# Nanobody Edits Against a DUF1048 Domain-Containing Protein

The target is a DUF1048 domain-containing protein from Streptomycetaceae. The structures and the binding changes described here are all a computational model's predictions; none of them was observed in an experiment.

Target sequence: MSIQDIIEGKKQWRAHVARIKVLPPDYQIVYKEMQRYLFKVGPISLSDGSLLPGIVDFFEEGVAAGKGVLELIGTDVAAFCDDLVKDSPTYADVYQASISAEPGANEK

Starting nanobody, numbered sequentially from its first residue: EVQLVESGGGLVQPGGSLRLSCAASGFTLIYLYLSWVRQAPGKGLEWVSYIHYISGSTNYADSVKGRFTISRDNSKNTLYLQMNSLRAEDTASYYCARRRRRDDPDVVWGQGTLVTVSS

Backbone model:
Amino acid sequence: MSIQDIIEGKKQWRAHVARIKVLPPDYQIVYKEMQRYLFKVGPISLSDGSLLPGIVDFFEEGVAAGKGVLELIGTDVAAFCDDLVKDSPTYADVYQASISAEPGANEK
Amino acid sequence: EVQLVESGGGLVQPGGSLRLSCAASGFTLIYLYLSWVRQAPGKGLEWVSYIHYISGSTNYADSVKGRFTISRDNSKNTLYLQMNSLRAEDTASYYCARRRRRDDPDVVWGQGTLVTVSS
Repeated sequence: MSIQDIIEGKKQWRAHVARIKVLPPDYQIVYKEMQRYLFKVGPISLSDGSLLPGIVDFFEEGVAAGKGVLELIGTDVAAFCDDLVKDSPTYADVYQASISAEPGANEK
Repeated sequence: EVQLVESGGGLVQPGGSLRLSCAASGFTLIYLYLSWVRQAPGKGLEWVSYIHYISGSTNYADSVKGRFTISRDNSKNTLYLQMNSLRAEDTASYYCARRRRRDDPDVVWGQGTLVTVSS
């Protein structure tokens, strides 16, 4: 790890924090809750360094769309976070079953 | 409302490659599970792959693992499917689909783009 790597990491962290501070209050409250929860239940999922910035990207898009934070994620913040960090072994099977049951699926 | 438009399909030889795109418009932020689904002529729909909008987590059907790569560019609200080492059995109409949660029955569909793999 070079001195340039350390300097760049500090700049990225400061930029990340600055982005959070300009979010509306409801978004900031939920972000802090999500961050605390994710560090508790899924710290390995945070290790690649992309999830928390990805959440802020998503929140900024919600703000730009004029939406409240709970309109984006629902009222159960823990459930939303669990979905972010858990692989669902049945997603492919559930999705396949839902598209097979759609009206007209066999007519295509 | 929400609209999905696929593009990039066409005729390609076996062993070739194509990249499909799916541009989304309207309010799409609640549809966090982005998928490709295909339908071969005379057959039912087959799920191909998904990517999560936020986490970037991916999964693939066994039939395409190692050959297809799903990705997204959130700044352009666009989903991609890079298809390599194409085979005749990959011939299908390819649809993008978006869903709120992994098990939500409410699915937004595109119109499809045709991929034909033939000599």

## 1. L32G/R99Y

The first mutant changed two loops. Leu32, in CDR1, sat against the target's Phe58 and Phe80. Arg99, in CDR3, lay against the target's Tyr95 and hydrogen-bonded to Ser98. Glycine replaced the leucine and tyrosine replaced the arginine.

Predicted affinity fell sharply, and the starting design stayed the incumbent. The model reached no pose it trusted, so there are no new contacts to read. Glycine has no side chain to offer two phenylalanines, which may have contributed, but the pair can't be separated.

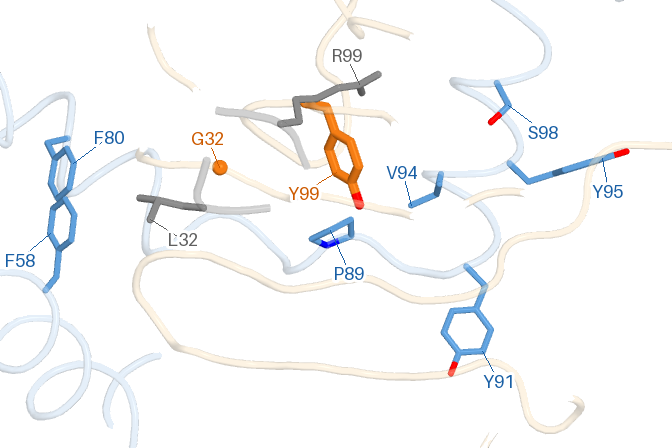
Close-up of L32G/R99Y, with the old side chains in gray, the new ones in orange and target residues, including Phe58, Phe80 and Tyr95, in blue. Throughout, dashed lines are the polar contacts of just the one model drawn; only those that persist from model to model count as bonds in the text.

## 2. Y50H

Tyr50 is in CDR2, where its ring rested on the target's Tyr91. The replacement was histidine, a smaller and more polar ring.

Computed binding was essentially unchanged, so the mutant was not carried forward. His50 made no lasting contact with the target, and the nanobody settled in a somewhat different position. The contact with Tyr91 was probably worth little in this design.

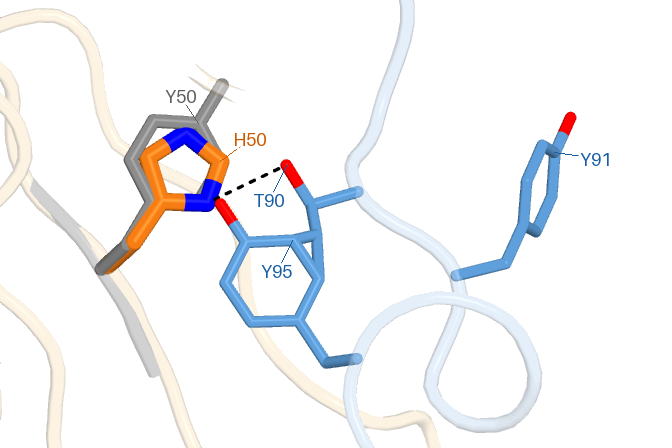
Close-up of Y50H near the target's Thr90, Tyr91 and Tyr95.

## 3. I30V

Ile30, in CDR1, only grazed the target's Glu71 and Leu72. Valine is the same kind of side chain, one carbon shorter.

The prediction hardly moved, and the incumbent was kept. Val30 grazed the same two residues, while Leu45 in the nanobody's framework picked up a contact with the target's Ala105. A small trim to a greasy side chain at the edge of the contact would be expected to matter little.

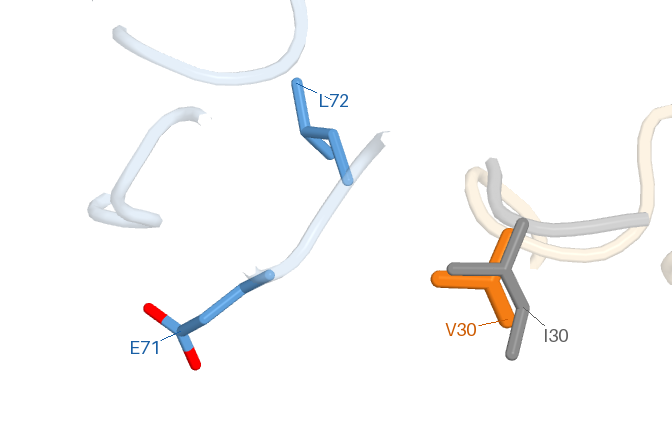
Close-up of I30V beside the target's Glu71 and Leu72.

## 4. S55F/R102V

Ser55, in CDR2, lightly touched the target's Leu51 and Leu84. Arg102, in CDR3, did more: it formed a salt bridge with Asp83, hydrogen-bonded to Ser88 and lay against Tyr91. Here phenylalanine replaced the serine and valine replaced the arginine.

Computed binding went down by a large margin, and the mutant was dropped. No reliable pose emerged. Valine carries no charge to pair with Asp83, a plausible part of the loss, though the bulky Phe55 arrived at the same time and could share the blame.

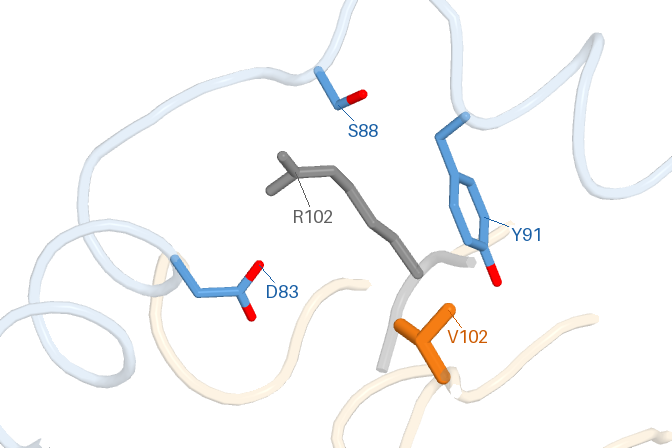
Close-up of R102V, laid onto the earlier design's pose, with the target's Asp83, Ser88 and Tyr91.

## 5. L32E/S55L

This mutant returned to two positions already seen. Glutamate replaced Leu32, the CDR1 residue between the target's Phe58 and Phe80, and leucine replaced Ser55, which brushed Leu51 and Leu84.

The predicted affinity dropped steeply, leaving the incumbent in place. Again the model offered no dependable pose. A negative charge is a poor match for two phenylalanines, so Glu32 is a reasonable suspect, but the pairing leaves the share of each replacement unknown.

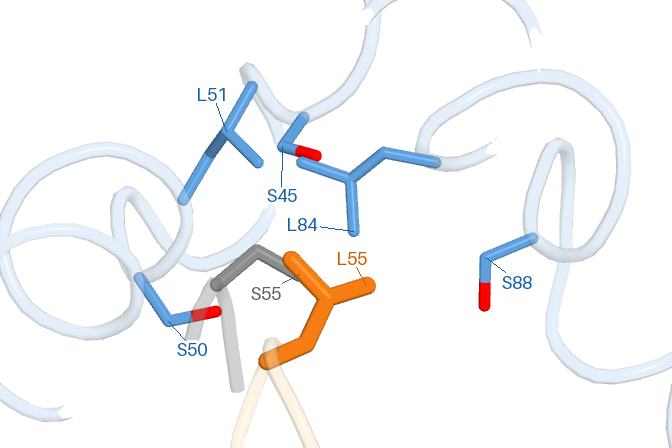
Close-up of S55L among target residues that include Leu51 and Leu84.

## 6. L32V/S35P

Valine, a milder change, replaced Leu32 against Phe58 and Phe80. Alongside it, proline replaced Ser35, a residue at the end of CDR1 that lightly touched the target's Tyr95.

Even so, predicted affinity fell a long way, and the mutant was set aside. The pose was once more too uncertain to interpret. Valine stays greasy but is shorter, while proline stiffens the backbone and cannot donate a backbone hydrogen bond. Either could have hurt; this mutant cannot say which.

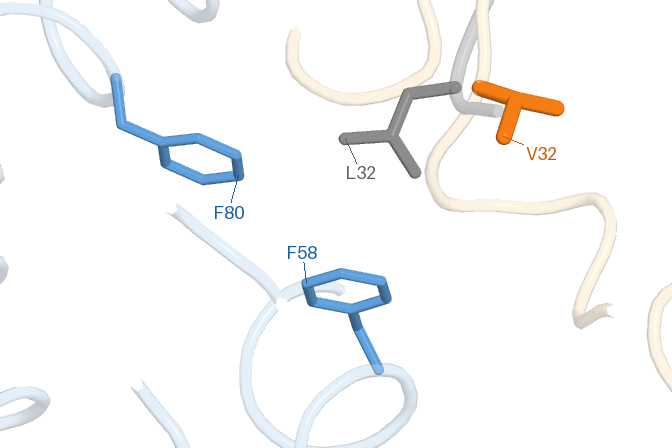
Close-up of L32V, laid onto the earlier design's pose, with the target's Phe58 and Phe80.

## 7. Y33W

Tyr33, in CDR1, hydrogen-bonded to the target's Asp83 and packed against both Asp83 and Tyr91. Tryptophan replaced it, a larger aromatic that can still form hydrogen bonds.

Computed binding went up, and Y33W became the incumbent. Trp33 kept its hydrogen bond and its packing on Asp83 but let go of Tyr91. Nearby, His52 now touched Leu84, Arg101 lay against Asp83, and the backbone of Arg102 hydrogen-bonded to Asp83. The broader ring may suit this spot, with the neighboring loops closing in around the same aspartate.

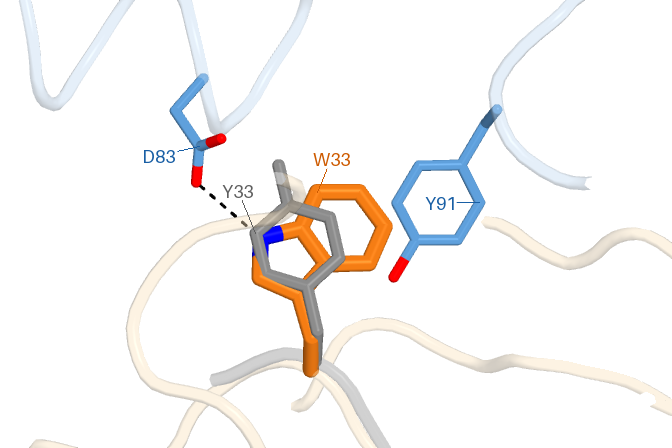
Close-up of Y33W with the target's Asp83 and Tyr91.

## 8. S55T

In the new incumbent, Ser55 still only skimmed the target's Leu51 and Leu84. Threonine replaced it, keeping the hydroxyl and adding one methyl group.

Predicted affinity stayed level, and the incumbent did not change. Thr55 skimmed the same two leucines. So small an addition seems to have fitted without creating a meaningful new contact.

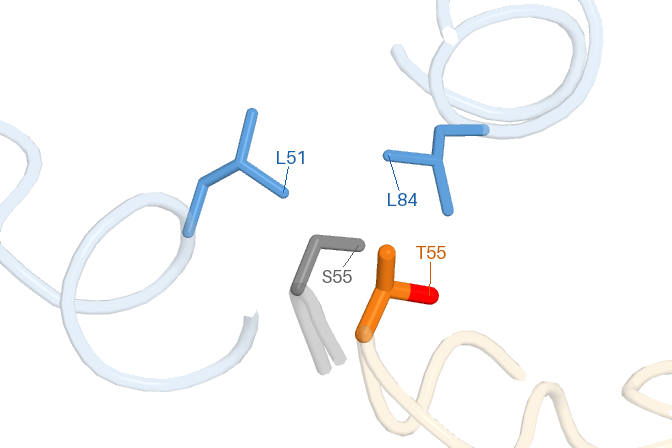
Close-up of S55T beside the target's Leu51 and Leu84.

## 9. L29M/D106F

Leu29, in CDR1, packed against the target's Phe58, Glu61 and Leu72. Asp106, in CDR3, had no lasting contact with the target. Methionine replaced the first and phenylalanine the second.

Predicted affinity rose, and the mutant became the incumbent, now carrying Y33W/L29M/D106F. Met29 kept all three contacts and added Gly62, while Phe106 still did not touch the target. Elsewhere, Phe27 reached Leu72 and Asp103 formed a salt bridge with Lys86, but Ser35, Val37 and Trp47 lost contacts near the end of the target chain. Methionine's longer, flexible side chain may help, yet the gain belongs to the pair until the two are tested apart.

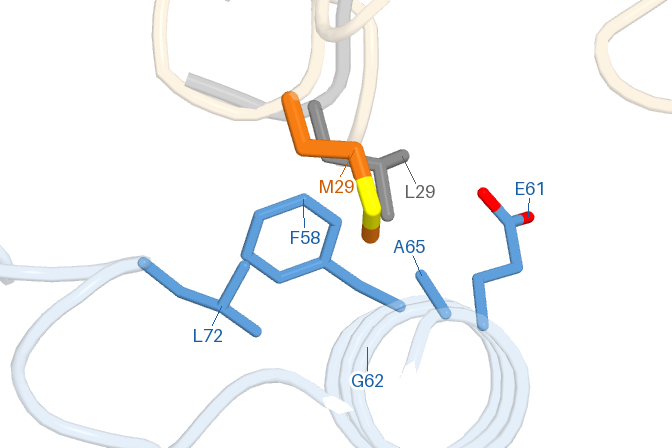
Close-up of L29M with the target's Phe58, Glu61, Gly62, Ala65 and Leu72.

## 10. Y50G

In this incumbent, Tyr50 hydrogen-bonded to the target's Asp87, a contact missing from the starting design. Glycine replaced it, removing the side chain altogether.

Computed binding went down, and the mutant was rejected. The hydrogen bond vanished and the pose shifted: His52 and Ser55 gained contacts with Leu84, while Phe27 lost Leu72 and Trp33 lost its packing on Asp83. Losing the link to Asp87 is a likely cause. It would also fit with Y50H costing nothing earlier, when that link did not exist.

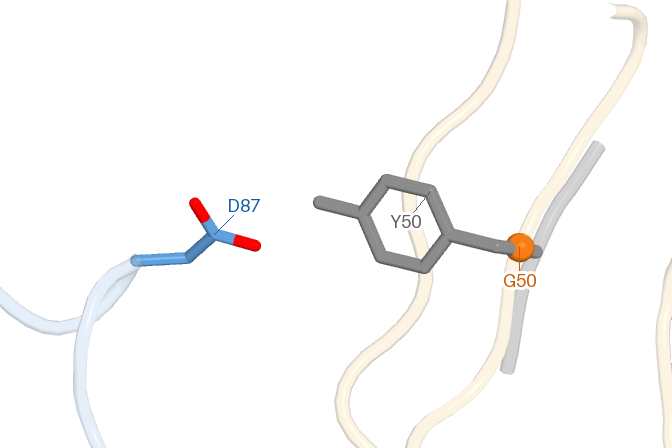
Close-up of Y50G with the target's Asp87.

## 11. D103S

Asp103, in CDR3, held the salt bridge with the target's Lys86 that had appeared two mutants earlier. Serine replaced it, swapping a charge for a small neutral side chain.

The prediction barely changed, and the incumbent remained. Ser103 made no lasting contact with the target, so the salt bridge was lost without a visible cost. It was probably never a main support of the predicted binding.

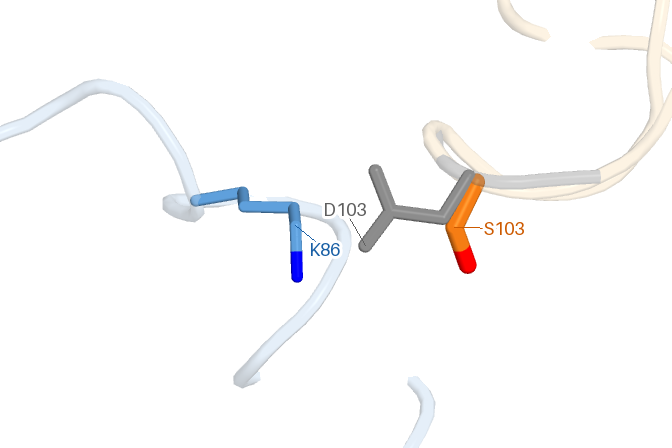
Close-up of D103S with the target's Lys86.

## 12. W33Y

This mutant put the original tyrosine back at position 33, in place of the tryptophan that hydrogen-bonded to Asp83 and packed against it.

Predicted affinity fell, and Trp33 was retained. Tyr33 still packed on Asp83 and hydrogen-bonded to both its side chain and its backbone, but the pose moved and Phe27 lost Leu72. Since hydrogen bonding was not reduced, the tryptophan's larger aromatic surface is the likelier advantage.

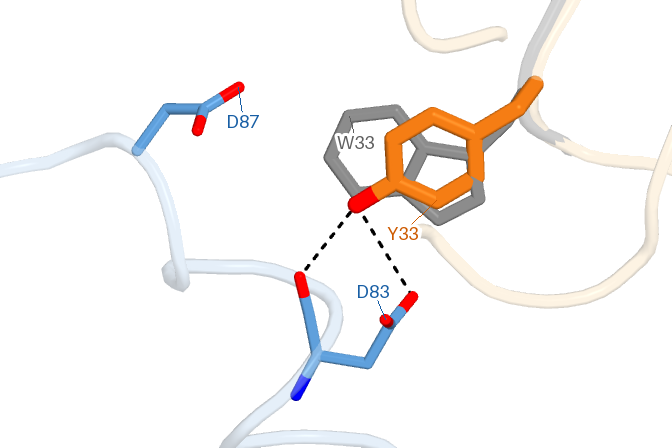
Close-up of W33Y with the target's Asp83 and Asp87.

## 13. F27A

Phe27, at the start of CDR1, packed against the target's Lys67 and Leu72. Alanine replaced it, cutting the ring back to a single methyl group.

Computed binding dropped heavily, and the incumbent held. Ala27 no longer reached the target, and the whole pose shifted. The simplest reading is that the ring's bulk helps anchor this side of the nanobody.

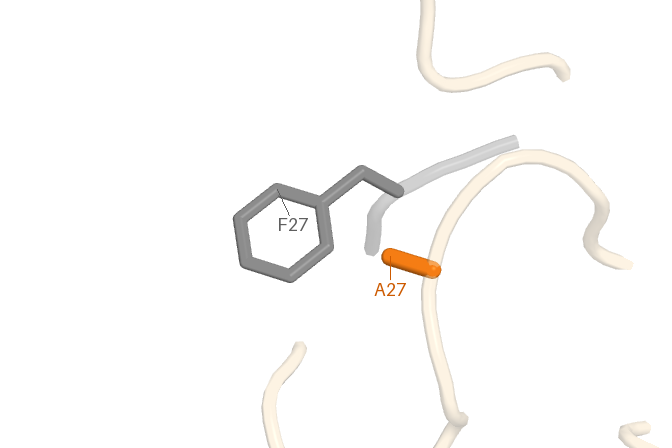
Close-up of F27A, with the old binder laid onto the new pose and no target residue close enough to be drawn.

## 14. M29I/Y53M

Met29 packed on the target's Phe58, Glu61, Gly62 and Leu72. Tyr53, in CDR2, packed on Phe58 and Glu61 and hydrogen-bonded to Glu61. Isoleucine replaced the methionine, and methionine replaced the tyrosine.

Predicted affinity went down, so neither replacement was kept. Ile29 held everything except Gly62, whereas Met53 merely grazed Glu61. Arg100 gained hydrogen bonds to the backbones of Glu71 and Leu72, which evidently did not compensate. Methionine cannot replace tyrosine's hydrogen bond to Glu61, a probable factor, though the two changes were not separated.

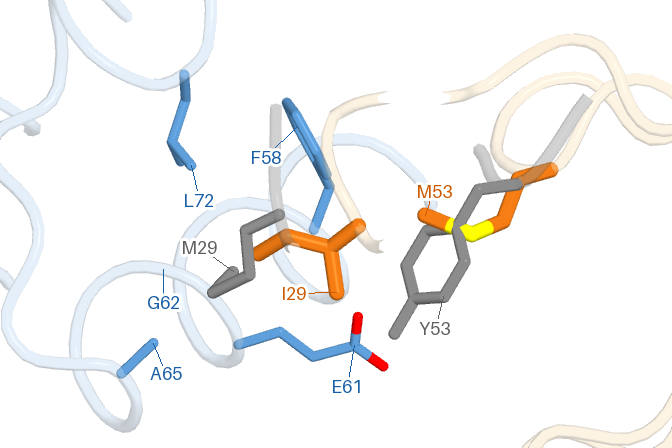
Close-up of M29I/Y53M with target residues that include Phe58, Glu61, Gly62 and Leu72.

## 15. F27Y

Position 27 came up again, with Phe27 still against Lys67 and Leu72. This time the replacement was tyrosine, which keeps the ring and adds a hydroxyl.

Computed binding held steady, and the incumbent was left alone. Tyr27 stayed on Lys67 but no longer packed on Leu72. Set beside the alanine mutant, this suggests that an aromatic ring matters more here than the exact set of contacts.

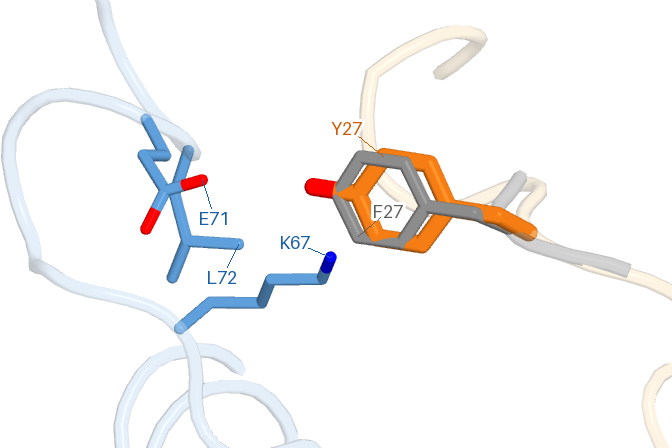
Close-up of F27Y with the target's Lys67, Glu71 and Leu72.

## 16. Y53I/W33I

The last mutant placed isoleucine at two aromatic positions: Trp33, with its hydrogen bond and packing on Asp83, and Tyr53, with its contacts to Phe58 and Glu61.

Predicted affinity fell by a wide margin, and the incumbent stood. Ile33 lost the target entirely, while Ile53 kept Phe58 but not Glu61. Arg101 and Arg102 gained hydrogen bonds to the target's backbone, without rescuing the prediction. Isoleucine's side chain cannot form hydrogen bonds, so both acidic residues lost a partner.

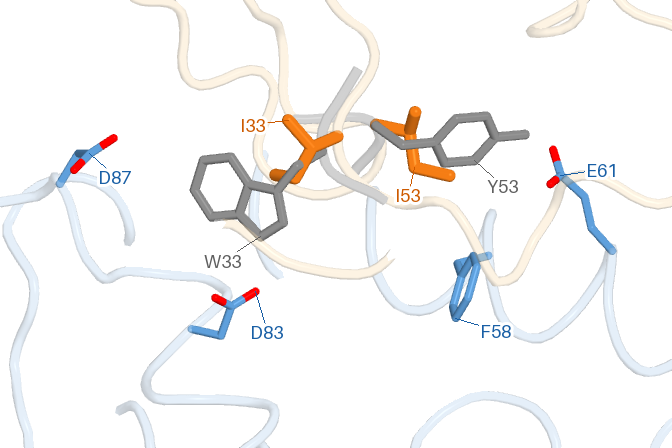
Close-up of Y53I/W33I with the target's Phe58, Glu61, Asp83 and Asp87.

## The final design

The best design overall was Y33W/L29M/D106F, with a predicted affinity far above that of the starting nanobody.

Final sequence: EVQLVESGGGLVQPGGSLRLSCAASGFTMIYLWLSWVRQAPGKGLEWVSYIHYISGSTNYADSVKGRFTISRDNSKNTLYLQMNSLRAEDTASYYCARRRRRDDPFVVWGQGTLVTVSS

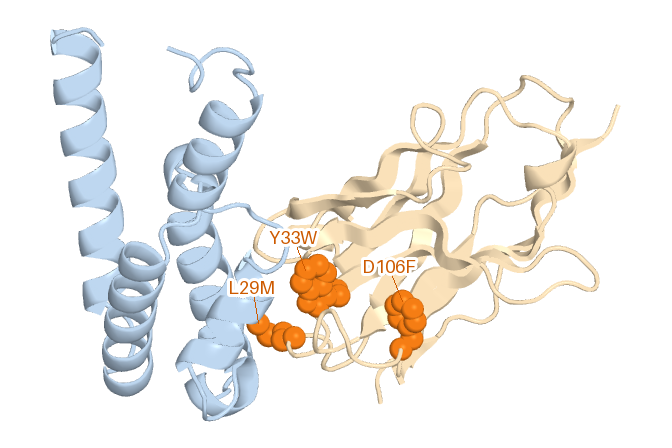
The whole final complex, with the target in pale blue, the binder in pale orange and the side chains that differ from the start as orange spheres.

## What this target wants from a binder

The modelled site is a greasy patch, including Ile55, Phe58, Leu72, Phe80 and Leu84, bordered by the acidic residues Glu61, Asp83 and Asp87. The predictions favor a binder that fills the patch and offers hydrogen bonds to its acidic edge.

Position 33 gives the clearest lesson: tryptophan beat tyrosine in both direct comparisons. Position 27 wants an aromatic ring; phenylalanine and tyrosine scored alike, and alanine was much worse. At position 50, tyrosine is favored over glycine once it can reach Asp87, although histidine was harmless in the starting design.

Other lessons are less certain because edits came together. Leucine at 32 looks worth keeping against Phe58 and Phe80, since all three mutants that changed it fell sharply, each with a second replacement. Tyrosine at 53, which meets Phe58 and Glu61, has similar paired support. Methionine at 29 arrived with Phe106, so its own value is unproven. Arg102 faces acidic residues, and its only replacement, by valine, was also part of a pair.

Some positions are forgiving: valine at 30, threonine at 55 and serine at 103 changed little. The predictions advise against removing the ring at 27 or the side chain at 50, and they urge caution about a charge at 32, large greasy groups at 55 and proline at 35.